The target is a short-chain dehydrogenase/reductase (SDR) from core chlorophytes.

Target sequence: MQLRKRCTLQVAWLHFEQRVKVNLTAAFLLTEVLAPLMPPGDASVIHISSTRALQSEPNSEGYGAAKAGLVGLTHAQAASLAGVARVNCVCPGWIDTSGDAASLRPEDHAWHWTGSVGRPEDVAEIVAFLADGARSRFITGQQFVVDGGVSRRMTYPE

Starting minibinder: MDSSPFFQLQREPGGRVILVIAGDGPLPSLDEPPDVDAYLNGDSPEPPPPIEPDPDDSEETKEIYRRANAALLEQYRAMRRLRALDRL

The two are predicted to dock like this:
Amino acid sequence: MQLRKRCTLQVAWLHFEQRVKVNLTAAFLLTEVLAPLMPPGDASVIHISSTRALQSEPNSEGYGAAKAGLVGLTHAQAASLAGVARVNCVCPGWIDTSGDAASLRPEDHAWHWTGSVGRPEDVAEIVAFLADGARSRFITGQQFVVDGGVSRRMTYPE
Amino acid sequence: MDSSPFFQLQREPGGRVILVIAGDGPLPSLDEPPDVDAYLNGDSPEPPPPIEPDPDDSEETKEIYRRANAALLEQYRAMRRLRALDRL
Repeated sequence: MQLRKRCTLQVAWLHFEQRVKVNLTAAFLLTEVLAPLMPPGDASVIHISSTRALQSEPNSEGYGAAKAGLVGLTHAQAASLAGVARVNCVCPGWIDTSGDAASLRPEDHAWHWTGSVGRPEDVAEIVAFLADGARSRFITGQQFVVDGGVSRRMTYPE
Repeated sequence: MDSSPFFQLQREPGGRVILVIAGDGPLPSLDEPPDVDAYLNGDSPEPPPPIEPDPDDSEETKEIYRRANAALLEQYRAMRRLRALDRL
């Protein structure tokens, strides 16, 4: 019994550490390692975060911390890479990657003020815009929520 | 274009560099992506293939790729560990 409690804590701790490593530390390390390839003035770094940087469900502490940490990392790297690269993050909401439209209910789509669950193209379009210095030259250090308005919806107890 | 389950790197001849770090998020539809679901779920028994520099790249650039591939391997190992923890 005491051994199960200690193993449970050790498992929870290690799970948290690995979530941070995968979703936050790796983003920092990859940017640091690849930055020397970036000539001055026209590089763009885009982090894919999540609306889970702003909203949570139970048992998601590592994921939420890592995704919120990407928002802080973004403006810190924008400062460090000034004159070299613009650094921005995209926070997608629900994006249907299943390829199975029948898995979605009409109310899932209607939950979004834009009329539907997100598609991979909704993320690709903002990434392409942020990557293009001719279009986004004055944008760095910023967070872009792409969620059909879901995170702006007030919810009430019922 | 250099692509992996966790990031996309584009270097253009004019010097423009685009780095997209997706982690476990949806990948942009810039190219037809590899099947990343097995890697992101920690179910792949093998690490992702390394990204490859151009044969004509400087030794400095090739070292940068080696360091990126080391970071990529660490991310893969972390995904494998997460999958193992989820099975407990």

All structures and outcomes below are computed predictions, untested by experiment.

## Variant 1: R81K and L82K

With R81K and L82K, the binder is predicted to end up binding far worse than the starting design, which remains the incumbent. The variant has no reliable pose. The binder's helical Leu82 normally rests against the target's His15, Gln18, Arg19 and Val22. Lysine would put a positive charge in this snug site, probably a greater disturbance than exchanging Arg81 for another basic residue.

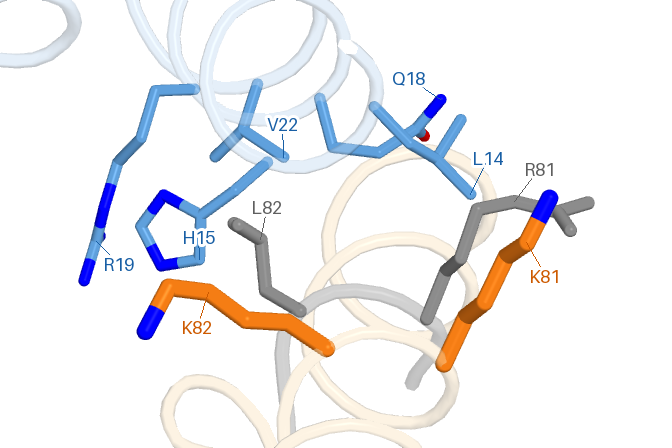
L82K and R81K, overlaid on the earlier pose near the target's His15, Gln18, Arg19 and Val22, with old side chains gray, new ones orange and target residues blue. Only one of the repeated predictions is pictured each time, with dashes for its possible hydrogen bonds; the text counts only contacts that most of the models share.

## Variant 2: V20I and R81Y

The predicted outcome of V20I and R81Y for target engagement is essentially no change, so the incumbent stays. In the binder's second strand, Ile20 meets the target's Ile48 and Val127 just as valine does. Tyr81 likewise keeps arginine's contact with the target's Gln18. The extra bulk appears tolerated but finds no new partners.

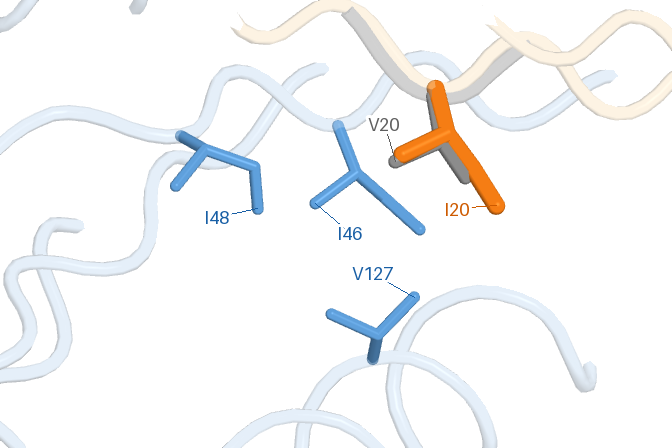
V20I beside the target's Ile46, Ile48 and Val127.

## Variant 3: R67Q and E74R

Incorporating R67Q and E74R is predicted to reduce affinity sharply, and neither is kept. The binder's Arg67 lies against the target's Val33, while its Glu74 has no steady partner on the target. Shortening one side chain and reversing the other's charge could unsettle their shared helix, but the variant cannot be placed confidently and the cause is unclear.

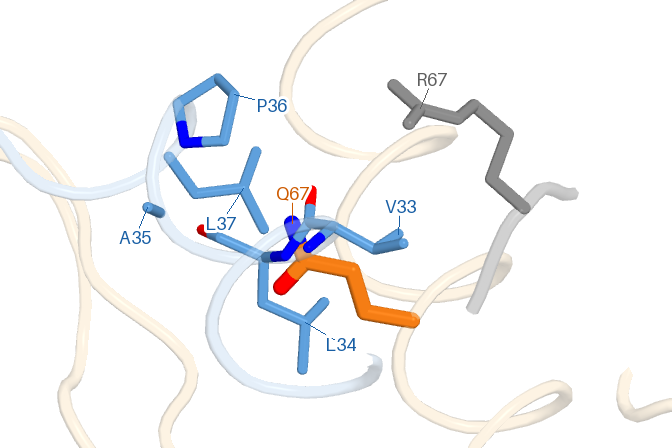
R67Q, overlaid on the earlier pose near the target's Val33, Leu34 and Leu37.

## Variant 4: L19I and A71K

Against the incumbent, the variant with L19I and A71K loses heavily on predicted affinity, yields no dependable pose and is dropped. The binder's Leu19 contacts the target's Leu34 and Val45 while forming backbone hydrogen bonds to Ser44 and Ile46. Isoleucine branches nearer the backbone and may fit poorly. Alternatively, replacing the binder's Ala71 with lysine may bury a charge against the target's Leu30.

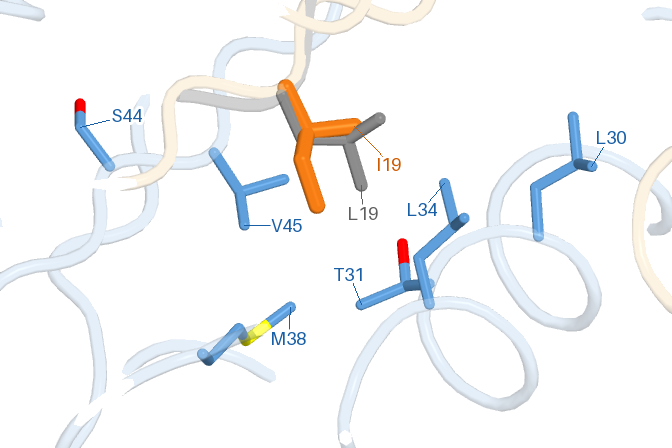
L19I among the target's Leu30, Leu34, Met38 and Val45.

## Variant 5: L19R and A78Q

It would seem that L19R and A78Q leave predicted affinity much lower, with no convincing complex, and both are discarded. Arginine brings a charge to the hydrophobic site that the binder's Leu19 occupies beside the target's Leu34 and Val45. That is the likelier problem, though glutamine also adds bulk where the binder's Ala78 meets the target's Lys21.

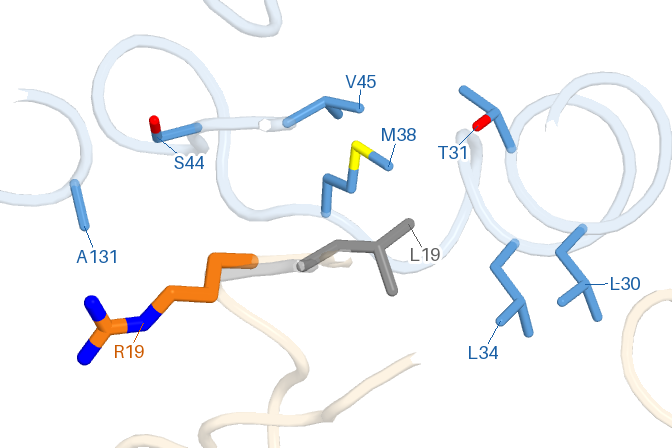
L19R near the target's Leu34, Met38, Ser44 and Val45.

## Variant 6: L19V and L85Y

As for L19V and L85Y, the modelled binder ends up binding far worse, its position is uncertain, and the incumbent stands. Valine may be too short to fill leucine's place, while tyrosine may crowd the spot where the binder's Leu85 touches the target's Leu14 and His15. These repeated losses suggest that position 19 needs leucine's shape, although a second mutation accompanies each one.

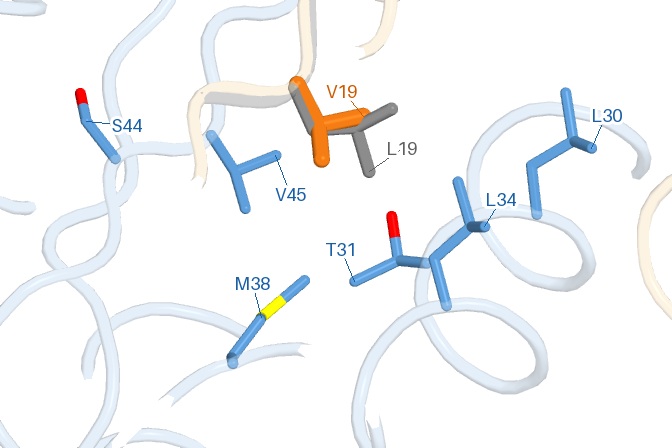
L19V near the target's Leu30, Leu34 and Val45.

## Variant 7: S29I and L85N

The computed outcome of S29I and L85N is a large loss in engagement, without a trustworthy pose, so neither goes forward. The binder's loop residue Ser29 only grazes the target's Ala124, whereas its Leu85 covers the target's Leu14 and His15. Small, polar asparagine is plausibly a poor substitute there, though the loop mutation may contribute.

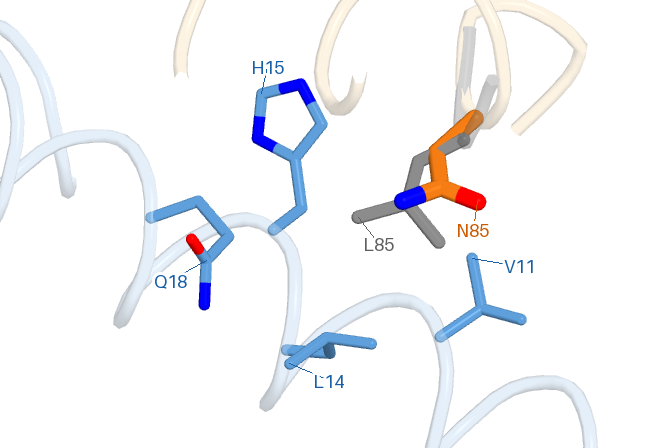
L85N, overlaid on the earlier pose near the target's Val11, Leu14, His15 and Gln18.

## Variant 8: D2S and R81E

Incorporating D2S and R81E is expected to boost affinity, and this variant becomes the incumbent. The contacts do not explain the gain: the binder's residue 2 has no steady target contact before or after, and its Glu81 touches the target's Gln18 as arginine does. A negative charge may suit the target's nearby Arg19 and Lys21, but Glu81 forms no salt bridge to them, and neither mutation is tested alone.

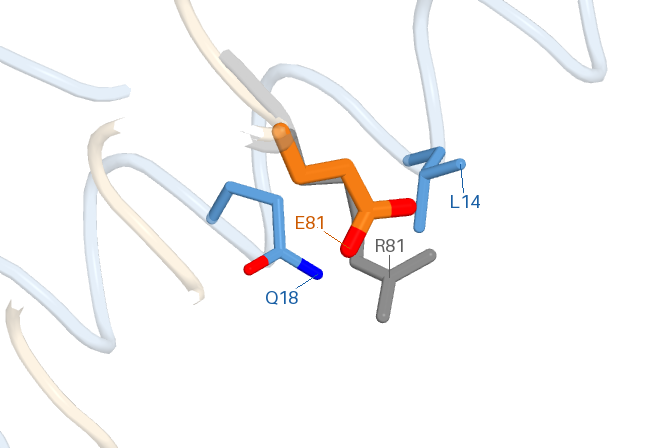
R81E beside the target's Leu14 and Gln18.

## Variant 9: V17T and A22G

Against the incumbent, the variant with V17T and A22G loses on computed affinity and is set aside. The binder's Thr17 still touches the target's Met38 and adds hydrogen bonds to the backbones of Leu37 and Asp42, but it gives up valine's contact with Pro39. The binder's Gly22, lacking alanine's methyl group, scarcely reaches the target's Ile48. The new hydrogen bonds apparently fail to repay the lost nonpolar contact.

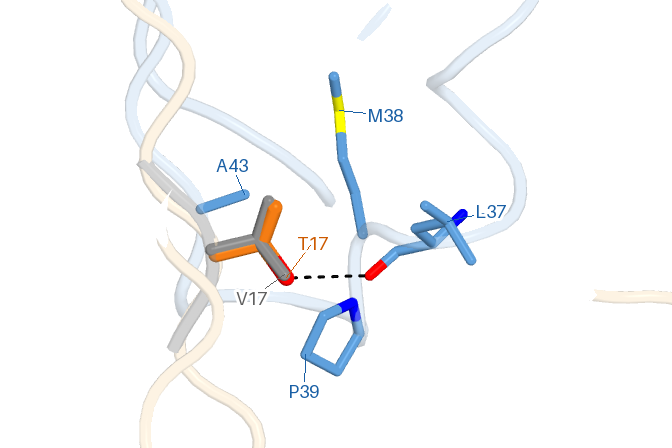
V17T near the target's Leu37, Met38 and Pro39.

## Variant 10: D24P and A78L

It would seem that D24P and A78L leave modelled affinity far lower, so the incumbent is retained. The binder's loop residue Asp24 forms a salt bridge with the target's Arg19, which proline trades for contact with Val22. The binder's Leu78 simply keeps alanine's partner, the target's Lys21. Elsewhere the binder gains the target's His47 but loses contacts with Gln18, Leu30 and Val33, suggesting a wider shift in fit.

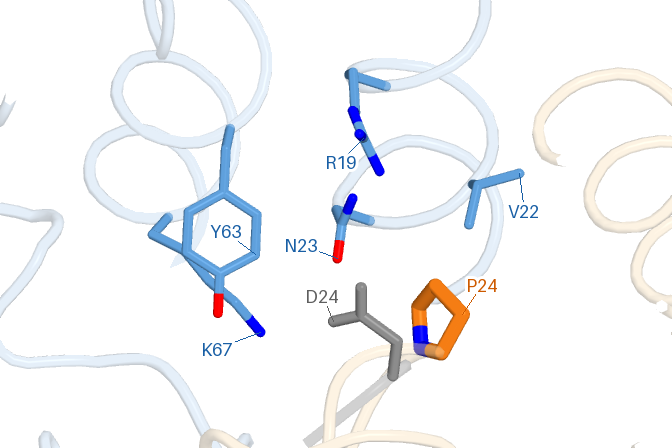
D24P near the target's Arg19, Val22, Tyr63 and Lys67.

## Variant 11: T61V and A71L

With T61V and A71L, the binder is predicted to end up binding better, and both mutations join the incumbent. Where the binder's Ala71 reaches only the target's Leu30, leucine spans Leu29, Leu30 and Val33. The binder's Val61 keeps threonine's contact with the target's Leu37, replacing a hydroxyl with a methyl group, and its Leu19 picks up the target's Met38. Both mutations plausibly suit this hydrophobic face, so they share the credit.

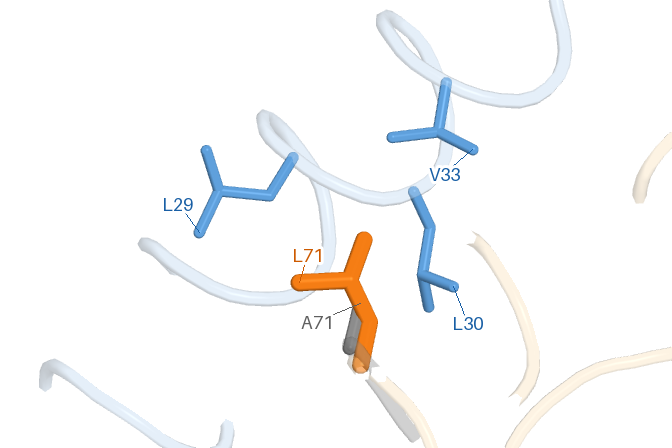
A71L against the target's Leu29, Leu30 and Val33.

## Variant 12: L9P and R11Y

The predicted outcome of L9P and R11Y for engagement is a severe loss, and both are rejected. In the binder's first strand, Pro9 and Tyr11 turn glancing contacts into closer ones with the target's Leu34 and Leu37, respectively. However, the binder's Arg16 loses its hydrogen bond to the target's Ala131 and its salt bridge to Asp132. Proline lacks a backbone hydrogen-bond donor and may distort the binder's sheet.

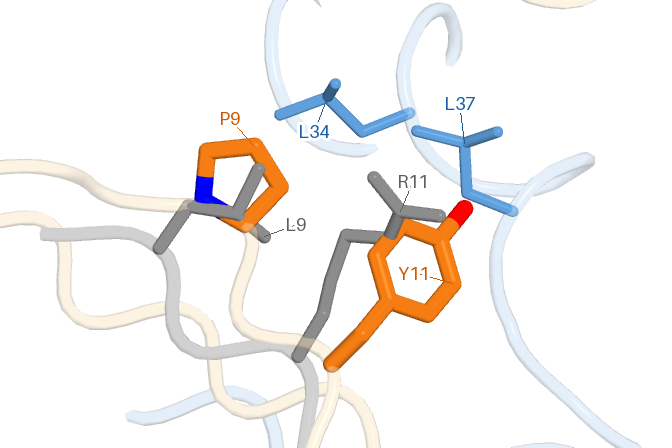
L9P and R11Y beside the target's Leu34 and Leu37.

## Variant 13: G15L and I64Y

Incorporating G15L and I64Y is predicted to cut affinity drastically, leaving no credible pose, and the incumbent holds. The binder's helical Ile64 nestles among the target's Val33, Leu34, Pro36 and Leu37, where a tyrosine ring may not fit. The binder's Gly15 only brushes the target's Pro39, but leucine there could restrict a backbone that needs glycine's freedom.

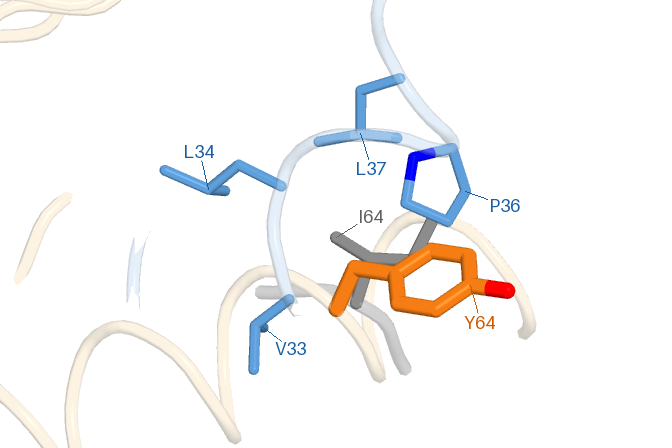
I64Y among the target's Val33, Leu34, Pro36 and Leu37.

## Variant 14: R16Y and I21W

Against the incumbent, the variant with R16Y and I21W loses on predicted affinity and is not adopted. The binder's Tyr16 gives up arginine's polar links to the target's Ala131 and Asp132. The binder's Ile21 sits against the target's Ala27 and Leu30 and pairs through its backbone with Ile46 and Ile48. Tryptophan loses that pairing and barely makes contact, perhaps because its bulk pushes the strands apart.

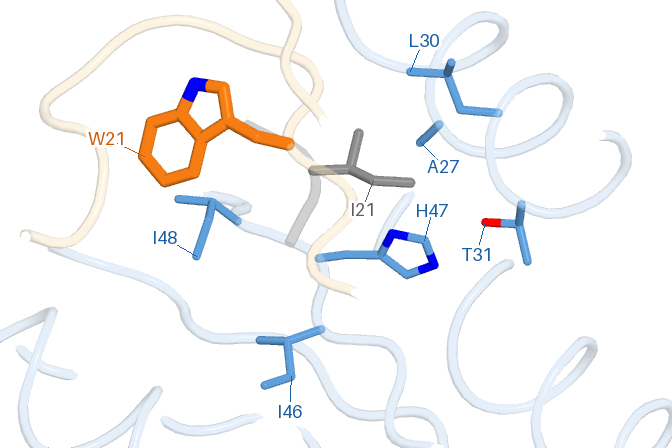
I21W near the target's Ala27, Leu30, Ile46 and Ile48.

## Variant 15: V17L and D43E

It would seem that V17L and D43E leave predicted affinity far higher, making this the new incumbent. The binder's Leu17 keeps valine's contacts with the target's Met38 and Ser44, reaches Leu37, and adds a backbone hydrogen bond to Asp42. Farther along, the binder's Ala22 and Asp24 gain hydrogen bonds to the target's Lys67 and Asn23, respectively, although some contacts elsewhere lapse. The binder's residue 43 has no steady target contact in either form, so leucine is the likelier, though unproven, cause.

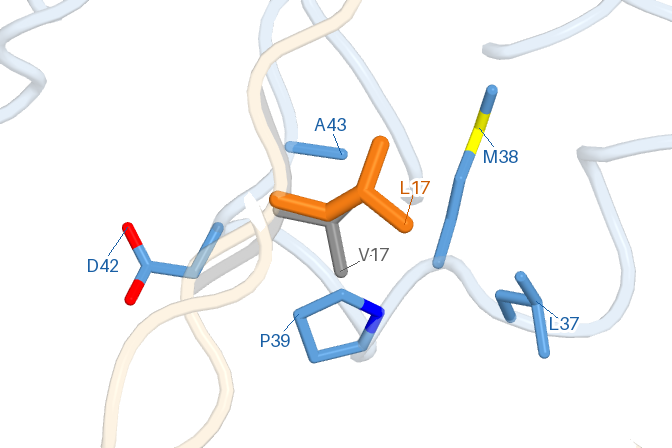
V17L near the target's Leu37, Met38 and Asp42.

## Variant 16: L17I and D56S

As for L17I and D56S, the binder is predicted to bind about as well as before, so the incumbent stays. Its Ile17 retains contact with the target's Leu37 and Met38 but drops the backbone hydrogen bond to Asp42. The binder's Arg16 gains hydrogen bonds to the target's Asp42 and Ala131, while approaching the like-charged Arg86. Position 56 has no steady target contact either way. Hydrophobic reach at position 17 may therefore matter more than its bond to Asp42, which threonine also makes in a losing variant.

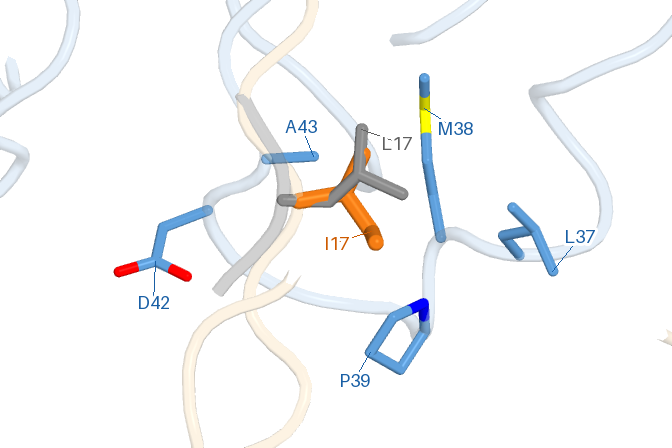
L17I near the target's Leu37, Met38 and Asp42.

## What the target wants

The best design is variant 15, carrying D2S, V17L, D43E, T61V, A71L and R81E. Its complex is confidently modelled, and it is predicted to bind far better than the starting design.

Final minibinder: MSSSPFFQLQREPGGRLILVIAGDGPLPSLDEPPDVDAYLNGESPEPPPPIEPDPDDSEEVKEIYRRANALLLEQYRAMRELRALDRL

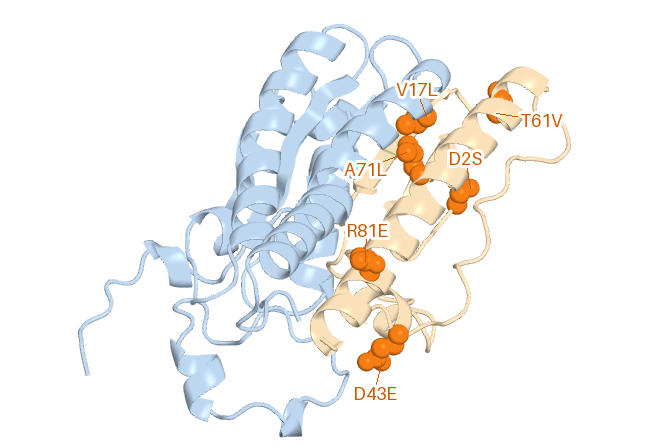
The final complex, with the target pale blue, the binder pale orange and side chains that differ from the start as orange spheres.

The predictions favor a binder strand that pairs with the target's backbone from Asp42 to Ile48 and presents aliphatic side chains: leucine or isoleucine at 17, leucine at 19, valine or isoleucine at 20, and isoleucine at 21. On either side, the binder's Arg16 and Asp24 supply charges complementary to the target's Asp132 and Arg19, respectively.

Along the binder's helix, the predictions favor Val61, Ile64 and Leu71 over the target's hydrophobic face from Leu29 to Leu37, with Arg67 retained beside them. The binder's Leu82 and Leu85 cover the target's surface around His15, while position 81 accommodates glutamate or tyrosine.

Since mutations are only tested in pairs, the warnings are inferences. The predictions argue against charged or polar residues at the binder's hydrophobic positions, large aromatic rings at 21, 64 and 85, proline at 9 or 24, and glycine at 22. Added contact appears most useful when it leaves the strand pairing and salt bridges intact.